# Design review: an antibody Fv against the DVL-1 DIX domain

The starting design is an antibody Fv that lays its heavy CDR3 loop along a strand of the DIX domain of human dishevelled homolog DVL-1, a Wnt signalling protein. Every structure here is computed, and every verdict on binding comes from a prediction about the interface, with nothing measured.

Target sequence: MAETKIIYHMDEEETPYLVKLPVAPERVTLADFKNVLSNRPVHAYKFFFKSMDQDFGVVKEEIFDDNAKLPCFNGRVVSWLVLAE

Starting design: VH: QVQLVESGGGVVRPGRSLRLSCAASGFTFSNYDMNWVRQAPGKGLEWVAYISKDGSEKYYRDSVKGRFTISRDDSKNTLYLQMNSLRTEDTAVYYCARLVKGRANLIPEKPPQSVWGLGTTVTVSS VL: DIVMTQSPLSLSVTPGEPASISCRSSQSLLDSDGSTYLDWYLQKPGHSPQLLIYLVSRRASGVPDRFSGSGSGTEYTLKISRVEAEDVGVYYCMQMLQFPYTFGQGTKLEIK

In silico complex, binder last:
Amino acid sequence: MAETKIIYHMDEEETPYLVKLPVAPERVTLADFKNVLSNRPVHAYKFFFKSMDQDFGVVKEEIFDDNAKLPCFNGRVVSWLVLAE
Amino acid sequence: QVQLVESGGGVVRPGRSLRLSCAASGFTFSNYDMNWVRQAPGKGLEWVAYISKDGSEKYYRDSVKGRFTISRDDSKNTLYLQMNSLRTEDTAVYYCARLVKGRANLIPEKPPQSVWGLGTTVTVSS
Amino acid sequence: DIVMTQSPLSLSVTPGEPASISCRSSQSLLDSDGSTYLDWYLQKPGHSPQLLIYLVSRRASGVPDRFSGSGSGTEYTLKISRVEAEDVGVYYCMQMLQFPYTFGQGTKLEIK
């Protein structure tokens, strides 16, 4: 079965976290990611993802839309969760 | 190593034409929108013209519309400004510029920088 | 056209002291994509302009962290926490929300 690994960094914490979702990388959405973070106040965070931009190269891309597909780098989603204030 | 070099400035009488060139190096020219910005002696900066990376969109300040034409030749990594019907008020240093237009939701891993040439001087006088 | 108005137009600062430059736009610079297209440039004597700040508050490459930008709507501020001799020049705000792109009149910063 298809699986997506998400590596995510919380604010200033040194050590990132890993979660695995039973969703193919080309289909995984922000909602899927939020659903596995039930122990976090997800509404307090902005969600940034490692992405490739044709103008700026490697970027952190903020995604708001729960239905948006997550950008994937070498089969992995890399994210940064930043408090919205 | 990223560089823009303008040329083609000079001293001309009103009503004459000049063609400015801007040679780009050290970056993939075809990926970037380009601009001309000018500065009259002792004055501030004034945007003149824009061309999109695919060449399909061009914009000009009102005072040069119909007289100036921006163009690009991506095979030569060169930006152009054809300046017709020159007026004394067109006297300025002309800069070729690759400006930064970011988006709020994109944070580059490497911060960007604008790229400007050293400018080429156009003097329009009787 | 969006008119950009800077104040002061001239500023004389003792080295090590802070400086602040204001820029007002004739309309909001917030775009529908959530970006606010207000930039700051420095033109040092005898040099081409150089980007300092884009999107109100983001420092461009090579810009020291003593430079900061803030603001929203129609009012924006550039601050230098401790002015150094190399900061001498003319500062411009610029909007890139819509064509024609427009600059403020410039603020000349000098050292006392």
């Amino acid at each position: 079965m298809a699986e997506t690994k998400i590596i995510y960094h919380m604010d200033e914490e040194e050590t990132p976290y890993l979660v695995k979702l039973p969703v193919a990388p080309e289909r995984v959405t922000l909602a899927d990611f939020k659903n596995v973070l039930s122990n976090r106040p997800v509404h307090a965070y902005k969600f940034f993802f490692k992405s490739m931009d044709q103008d700026f190269g490697v970027v952190k891309e903020e995604i708001f839309d729960d239905n948006a597909k997550l950008p994937c780098f070498n089969g992995r989603v890399v994210s940064w969760l930043v408090l919205a204030e | 190593q990223v560089q823009l070099v303008e040329s083609g400035g000079g001293v001309v009488r009103p009503g004459r034409s000049l063609r400015l060139s801007c040679a780009a190096s050290g970056f993939t020219f075809s990926n970037y929108d380009m601009n001309w910005v000018r500065q009259a002696p002792g004055k501030g900066l004034e945007w003149v013209a824009y061309i999109s990376k695919d060449g399909s969109e061009k914009y000009y300040r009102d005072s040069v519309k119909g007289r100036f034409t921006i163009s690009r030749d991506d095979s030569k990594n060169t930006l152009y400004l054809q300046m017709n019907s020159l007026r004394t008020e067109d006297t300025a240093v002309y800069y070729c510029a690759r400006l930064v237009k970011g988006r709020a939701n994109l944070i580059p891993e490497k911060p960007p920088q604008s790229v400007w040439g050293l400018g080429t001087t156009v003097t329009v006088s009787s | 056209d969006i008119v950009m108005t800077q104040s002061p137009l001239s500023l004389s600062v003792t080295p090590g002291e802070p400086a602040s430059i204001s820029c007002r736009s004739s309309q909001s610079l917030l775009d529908s994509d959530g970006s606010t297209y207000l930039d700051w440039y420095l033109q040092k004597p005898g040099h081409s302009p150089q980007l300092l700040i884009y999107l109100v508050s983001r420092r461009a490459s090579g810009v020291p962290d003593r430079f900061s930008g803030s603001g929203s709507g129609t009012e924006y501020t550039l601050k230098i926490s401790r002015v150094e001799a190399e900061d001498v020049g003319v500062y411009y705000c610029m909007q890139m929300l819509q064509f024609p792109y427009t600059f403020g009149q410039g603020t000349k910063l000098e050292i006392k």

Residues are numbered sequentially along each chain. Heavy N105, I107 and E109 form backbone hydrogen bonds with target E62, K60 and V58, respectively. Heavy I107 also rests against target F48, and heavy L106 against target E61. In the adjoining target loop, F56 meets heavy V100, P108 and P112, while D55 forms a salt bridge with heavy K53 of CDR2. Each candidate is made from the template, meaning the best design so far.

1. The candidate carries heavy R103→A, I107→N, E109→F and P112→F, all in CDR3. R103 has no stable partner, but I107 and E109 pair with the target strand and P112 touches target F56. It ranks far lower, and the template stays. The Fv cannot be placed reliably, so its new contacts are unknown. Polar asparagine is probably a poor neighbour for target F48, though no mutation is isolated.

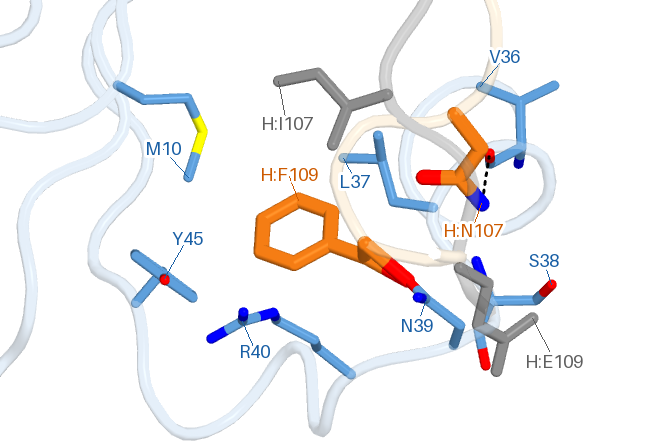
Heavy E109→F and I107→N near target V36, L37, R40 and Y45, with the old binder laid onto the new pose, old side chains gray, new ones orange and target residues blue. In every panel, a dashed line is a polar contact in that particular model; the text goes by what most predictions agree on, which may be fewer bonds.

2. Heavy K101→L, R103→H, N105→H and I107→W come together. K101 only grazes target F56 and R103 is free, while N105 and I107 hold the target backbone. The predicted effect is strongly negative, and the set is dropped. No dependable binding geometry emerges. Tryptophan may be too bulky beside target F48, but the other mutations could share the blame.

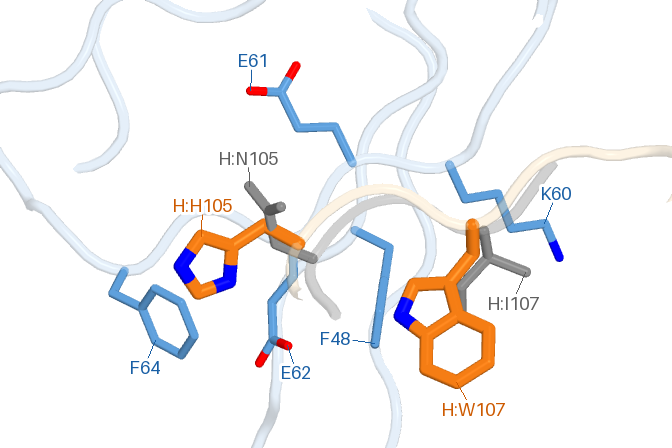
Heavy N105→H and I107→W with target F48, K60, E61, E62 and F64.

3. Heavy N31→H alters a CDR1 residue that brushes target D55. Predicted affinity increases, and this candidate becomes the template. The histidine has no lasting target contact, and heavy V100 loses touch with target F56, so the contacts do not explain the gain.

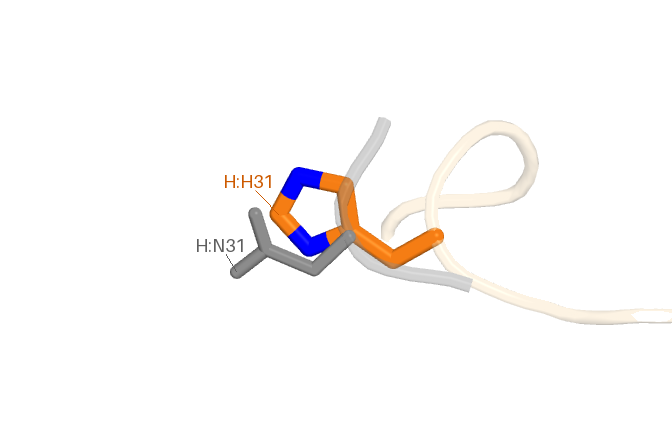
Heavy N31→H, with no target residue near enough to draw.

4. This candidate combines heavy K53→R, G102→I, A104→V and Q113→S. K53 pairs with target D55, G102 skims target F56, and the other two lack steady partners. Its rank is about level with the template, which is retained. Arginine preserves the salt bridge, as its charge would suggest. Heavy I102 settles against target F56 while heavy P108 leaves it, possibly an even trade.

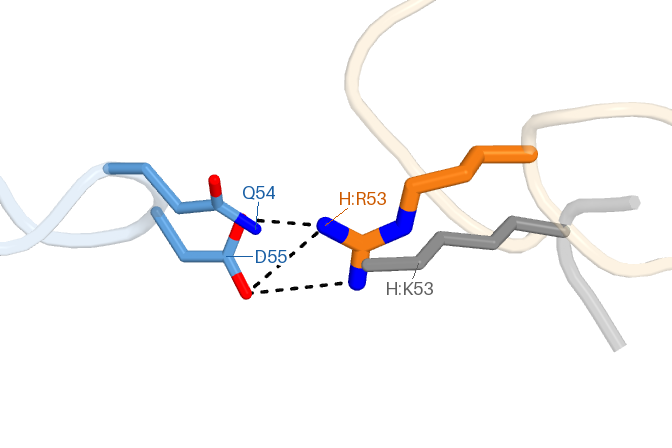
Heavy K53→R beside target Q54 and D55.

5. Heavy E109→W replaces a CDR3 glutamate that lies against target V58 and bonds to its backbone. Predicted affinity decreases, so the template keeps glutamate. The tryptophan preserves both interactions and also reaches target K60 and W80. These contacts do not account for the decline: covering more surface is not enough in this loop.

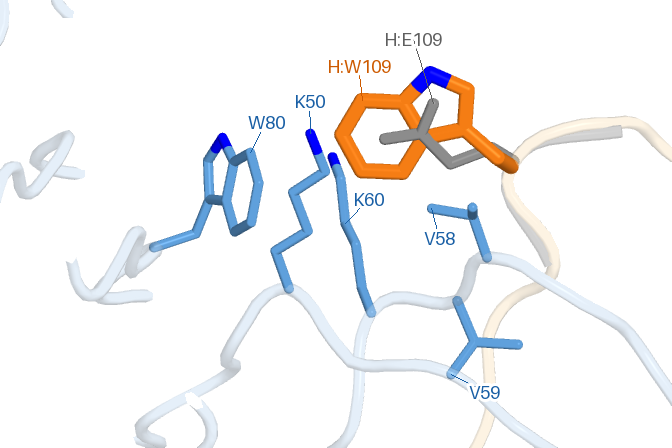
Heavy E109→W among target K50, V58, V59, K60 and W80.

6. Heavy G102→M adds a side chain where CDR3 makes only glancing contact with target F56. The candidate ranks lower and is set aside. Heavy M102 and V100 now meet target F56, which heavy P108 leaves. Heavy Y32 bonds to the backbone of target D55, and heavy R103 forms a salt bridge with target E61. The cost is not evident from these contacts and may lie in the loop's shape.

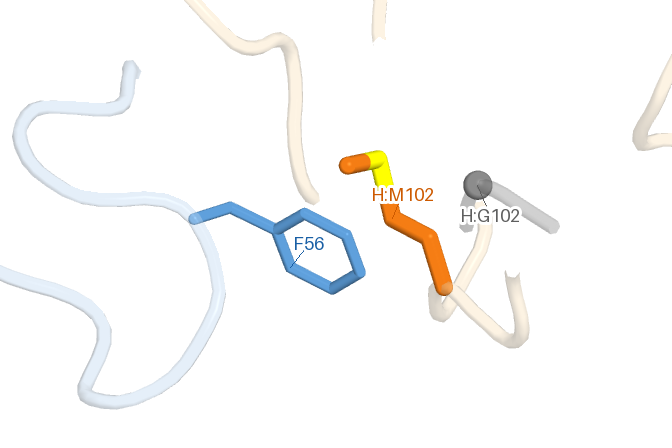
Heavy G102→M next to target F56.

7. Heavy N105→R, L106→T, I107→F and E109→F rewrite the stretch that follows target V58 to E62 and covers target F48. The predicted effect is negative, and the template stands. Heavy R105 and F107 keep their backbone bonds, touching target F64 and F48 respectively, and heavy T106 shifts to target V59. Heavy F109 spreads over target V58, V59, K60 and W80 but loses its backbone bond. Heavy K53 trades its salt bridge for a hydrogen bond to target Q54, while heavy Y32 engages target D55. The lost polar links may outweigh the added packing.

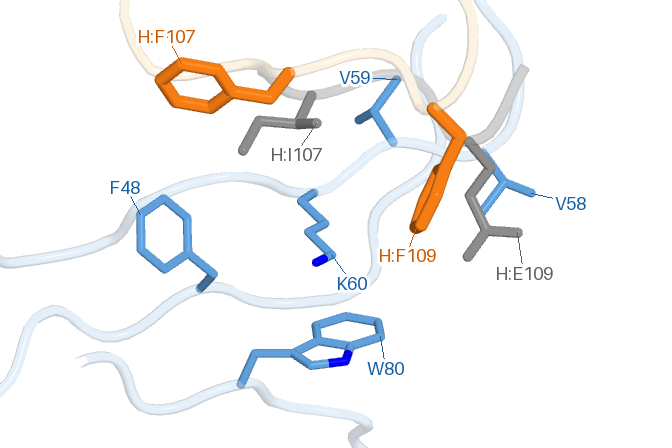
Heavy E109→F and I107→F with target F48, V58, V59, K60 and W80.

8. The mutations are heavy K53→R, K101→F, G102→L and K110→N. K53 bridges to target D55, K101 and G102 sit at the fringe of target F56, and K110 has no regular partner. Predicted affinity is essentially unchanged, and none is adopted. The salt bridge survives, and heavy L102 leans on target F56. Heavy H31 meets target Q54, and heavy Y32 and N105 add hydrogen bonds to the backbones of target D55 and E62. The extra contacts bring no apparent net benefit.

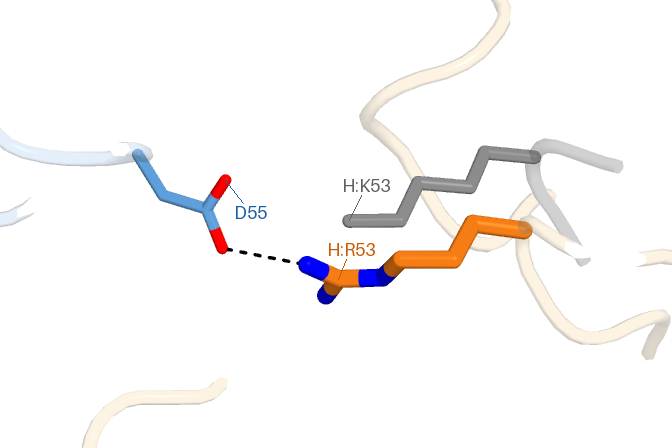
Heavy K53→R opposite target D55.

9. Heavy G102→L, N105→R, I107→E and P108→F change two residues bordering target F56 and two that pair with the target strand. Predicted affinity decreases sharply, leaving the template in place. The modelled complex is too uncertain to assign contacts. A charge beside target F48 is a plausible cause: every steep fall so far includes a replacement of heavy I107, though never on its own.

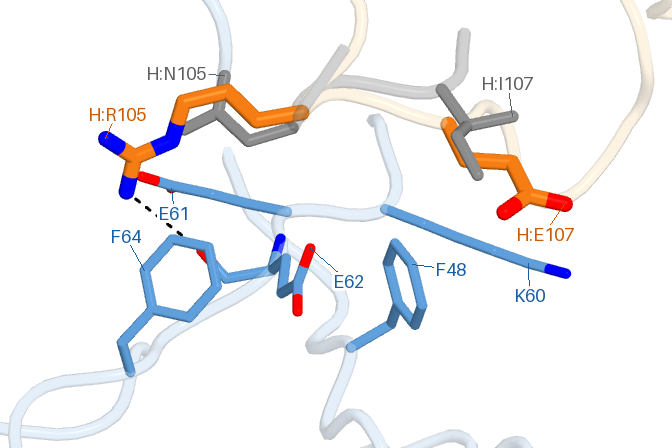
Heavy I107→E and N105→R with target F48, K60, E61, E62 and F64.

10. Heavy A104→S adds a hydroxyl at a CDR3 position with no persistent target contact. The candidate ranks slightly lower and is not kept. Serine finds no partner either, and heavy V100 regains target F56, leaving the small decline unexplained.

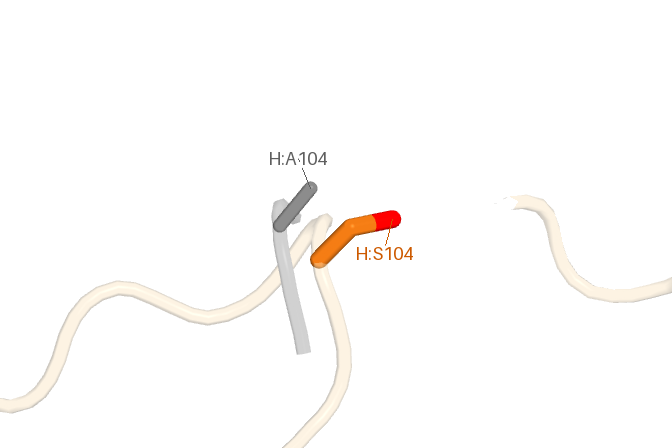
Heavy A104→S, with no target residue within drawing range.

11. Heavy N105→R is made alone, at the residue whose backbone pairs with target E62. The predicted effect is positive, and arginine joins heavy H31 in the template. The backbone bond remains, and the residue now also lies against target E62. A long, positively charged side chain probably suits the acidic patch of target E61 and E62.

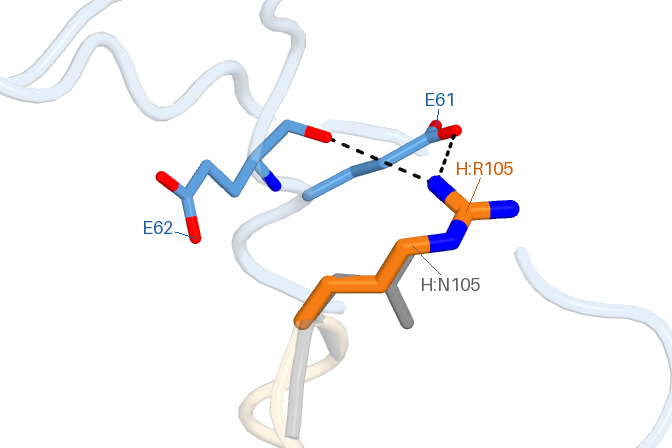
Heavy N105→R alongside target E61 and E62.

12. Heavy G102→M, R103→P and E109→W accompany light L97→S. In the current template, heavy G102 grazes target F56, heavy R103 forms a salt bridge with target D53, and heavy E109 holds target V58. Light L97, in CDR3, has no stable target contact. The candidate ranks higher, and all four mutations enter the template. Heavy M102, P103 and L106 gather around target F56, while heavy P108 withdraws and the bridge to target D53 is lost. Heavy W109 keeps the backbone bond and covers target K50, V58, V59, K60 and W80. Since G102→M and E109→W each ranked lower alone on an earlier template, context appears to matter. Proline may set the loop in a shape that accommodates them, but no candidate isolates it.

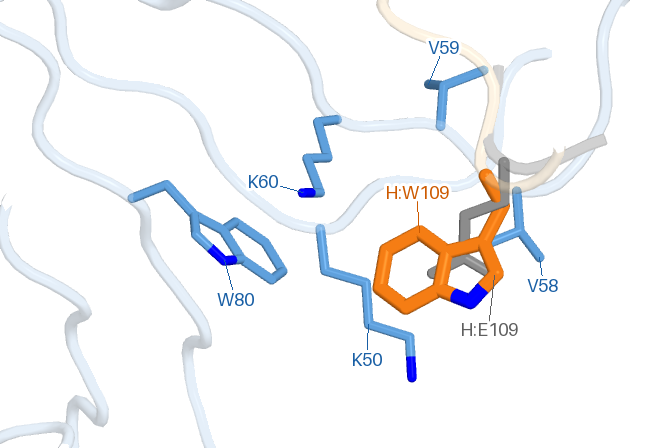
Heavy E109→W shown with target K50, V58, V59, K60 and W80.

13. Heavy W109→L shrinks the side chain spanning target K50, V58, V59, K60 and W80. Predicted affinity decreases, and tryptophan stays. Leucine reaches only target V58 and K60 and lacks the backbone bond, although heavy I107 gains packing against target K60. In this version of the loop, the broad indole ring probably helps seat the strand pairing.

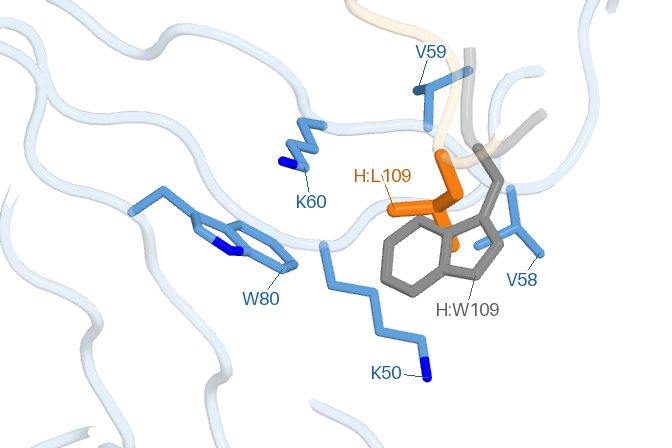
Heavy W109→L amid target K50, V58, V59, K60 and W80.

14. Heavy K53→R, now by itself, changes the CDR2 partner of target D55. The predicted effect is neutral, so lysine remains. Arginine makes the same salt bridge, suggesting that either positive side chain serves.

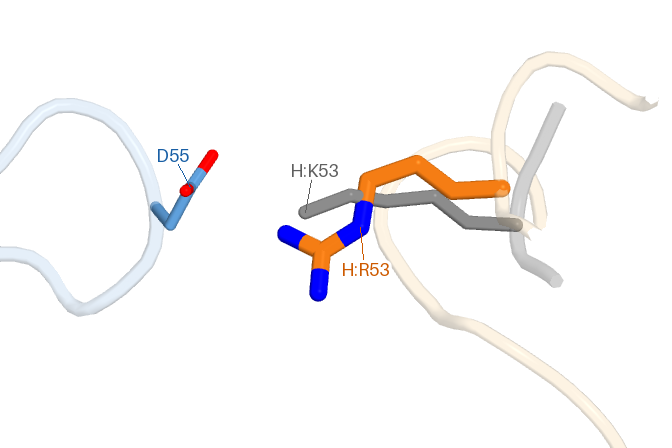
Heavy K53→R and target D55.

15. Heavy M102→L exchanges the methionine resting on target F56 for a branched side chain. The rank hardly moves, and the template is unchanged. Leucine meets the same ring, while heavy W109 loses contact with target V59. The site seems to accept either hydrophobic shape.

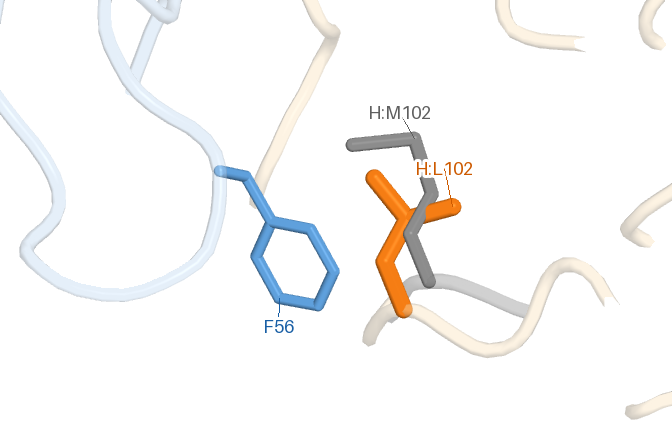
Heavy M102→L beside target F56.

Candidate 12 is the best design overall and ranks far higher than the start, with a confidently predicted interface. It carries heavy N31→H, G102→M, R103→P, N105→R and E109→W, plus light L97→S.

Final design: VH: QVQLVESGGGVVRPGRSLRLSCAASGFTFSHYDMNWVRQAPGKGLEWVAYISKDGSEKYYRDSVKGRFTISRDDSKNTLYLQMNSLRTEDTAVYYCARLVKMPARLIPWKPPQSVWGLGTTVTVSS VL: DIVMTQSPLSLSVTPGEPASISCRSSQSLLDSDGSTYLDWYLQKPGHSPQLLIYLVSRRASGVPDRFSGSGSGTEYTLKISRVEAEDVGVYYCMQMSQFPYTFGQGTKLEIK

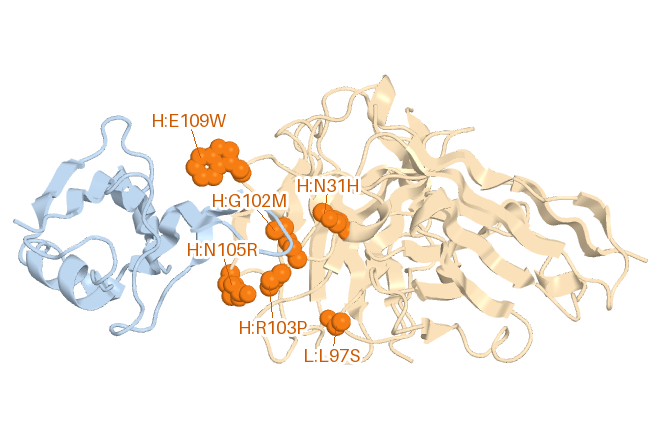
The whole final complex, with the target pale blue, the binder pale orange and side chains that differ from the start as orange spheres.

The predictions favor a heavy CDR3 that pairs backbone to backbone with target E62, K60 and V58 through heavy positions 105, 107 and 109. Arginine suits heavy 105, where the final model shows a salt bridge with target E61. Heavy 107 is best left as isoleucine against target F48. Tryptophan is preferred to leucine at heavy 109 in the final loop, though it ranks below glutamate when introduced alone. Around target F56, the favored arrangement is hydrophobic: methionine or leucine at heavy 102, together with heavy P103 and L106. Lysine or arginine at heavy 53 complements target D55, and histidine is favored at heavy 31 for no visible reason.

The predictions argue against polar, charged or very bulky replacements at heavy 107, although that evidence comes only from combined mutations. They also caution against losing the backbone pairing, and against assuming that a larger side chain helps simply because it touches more of the target.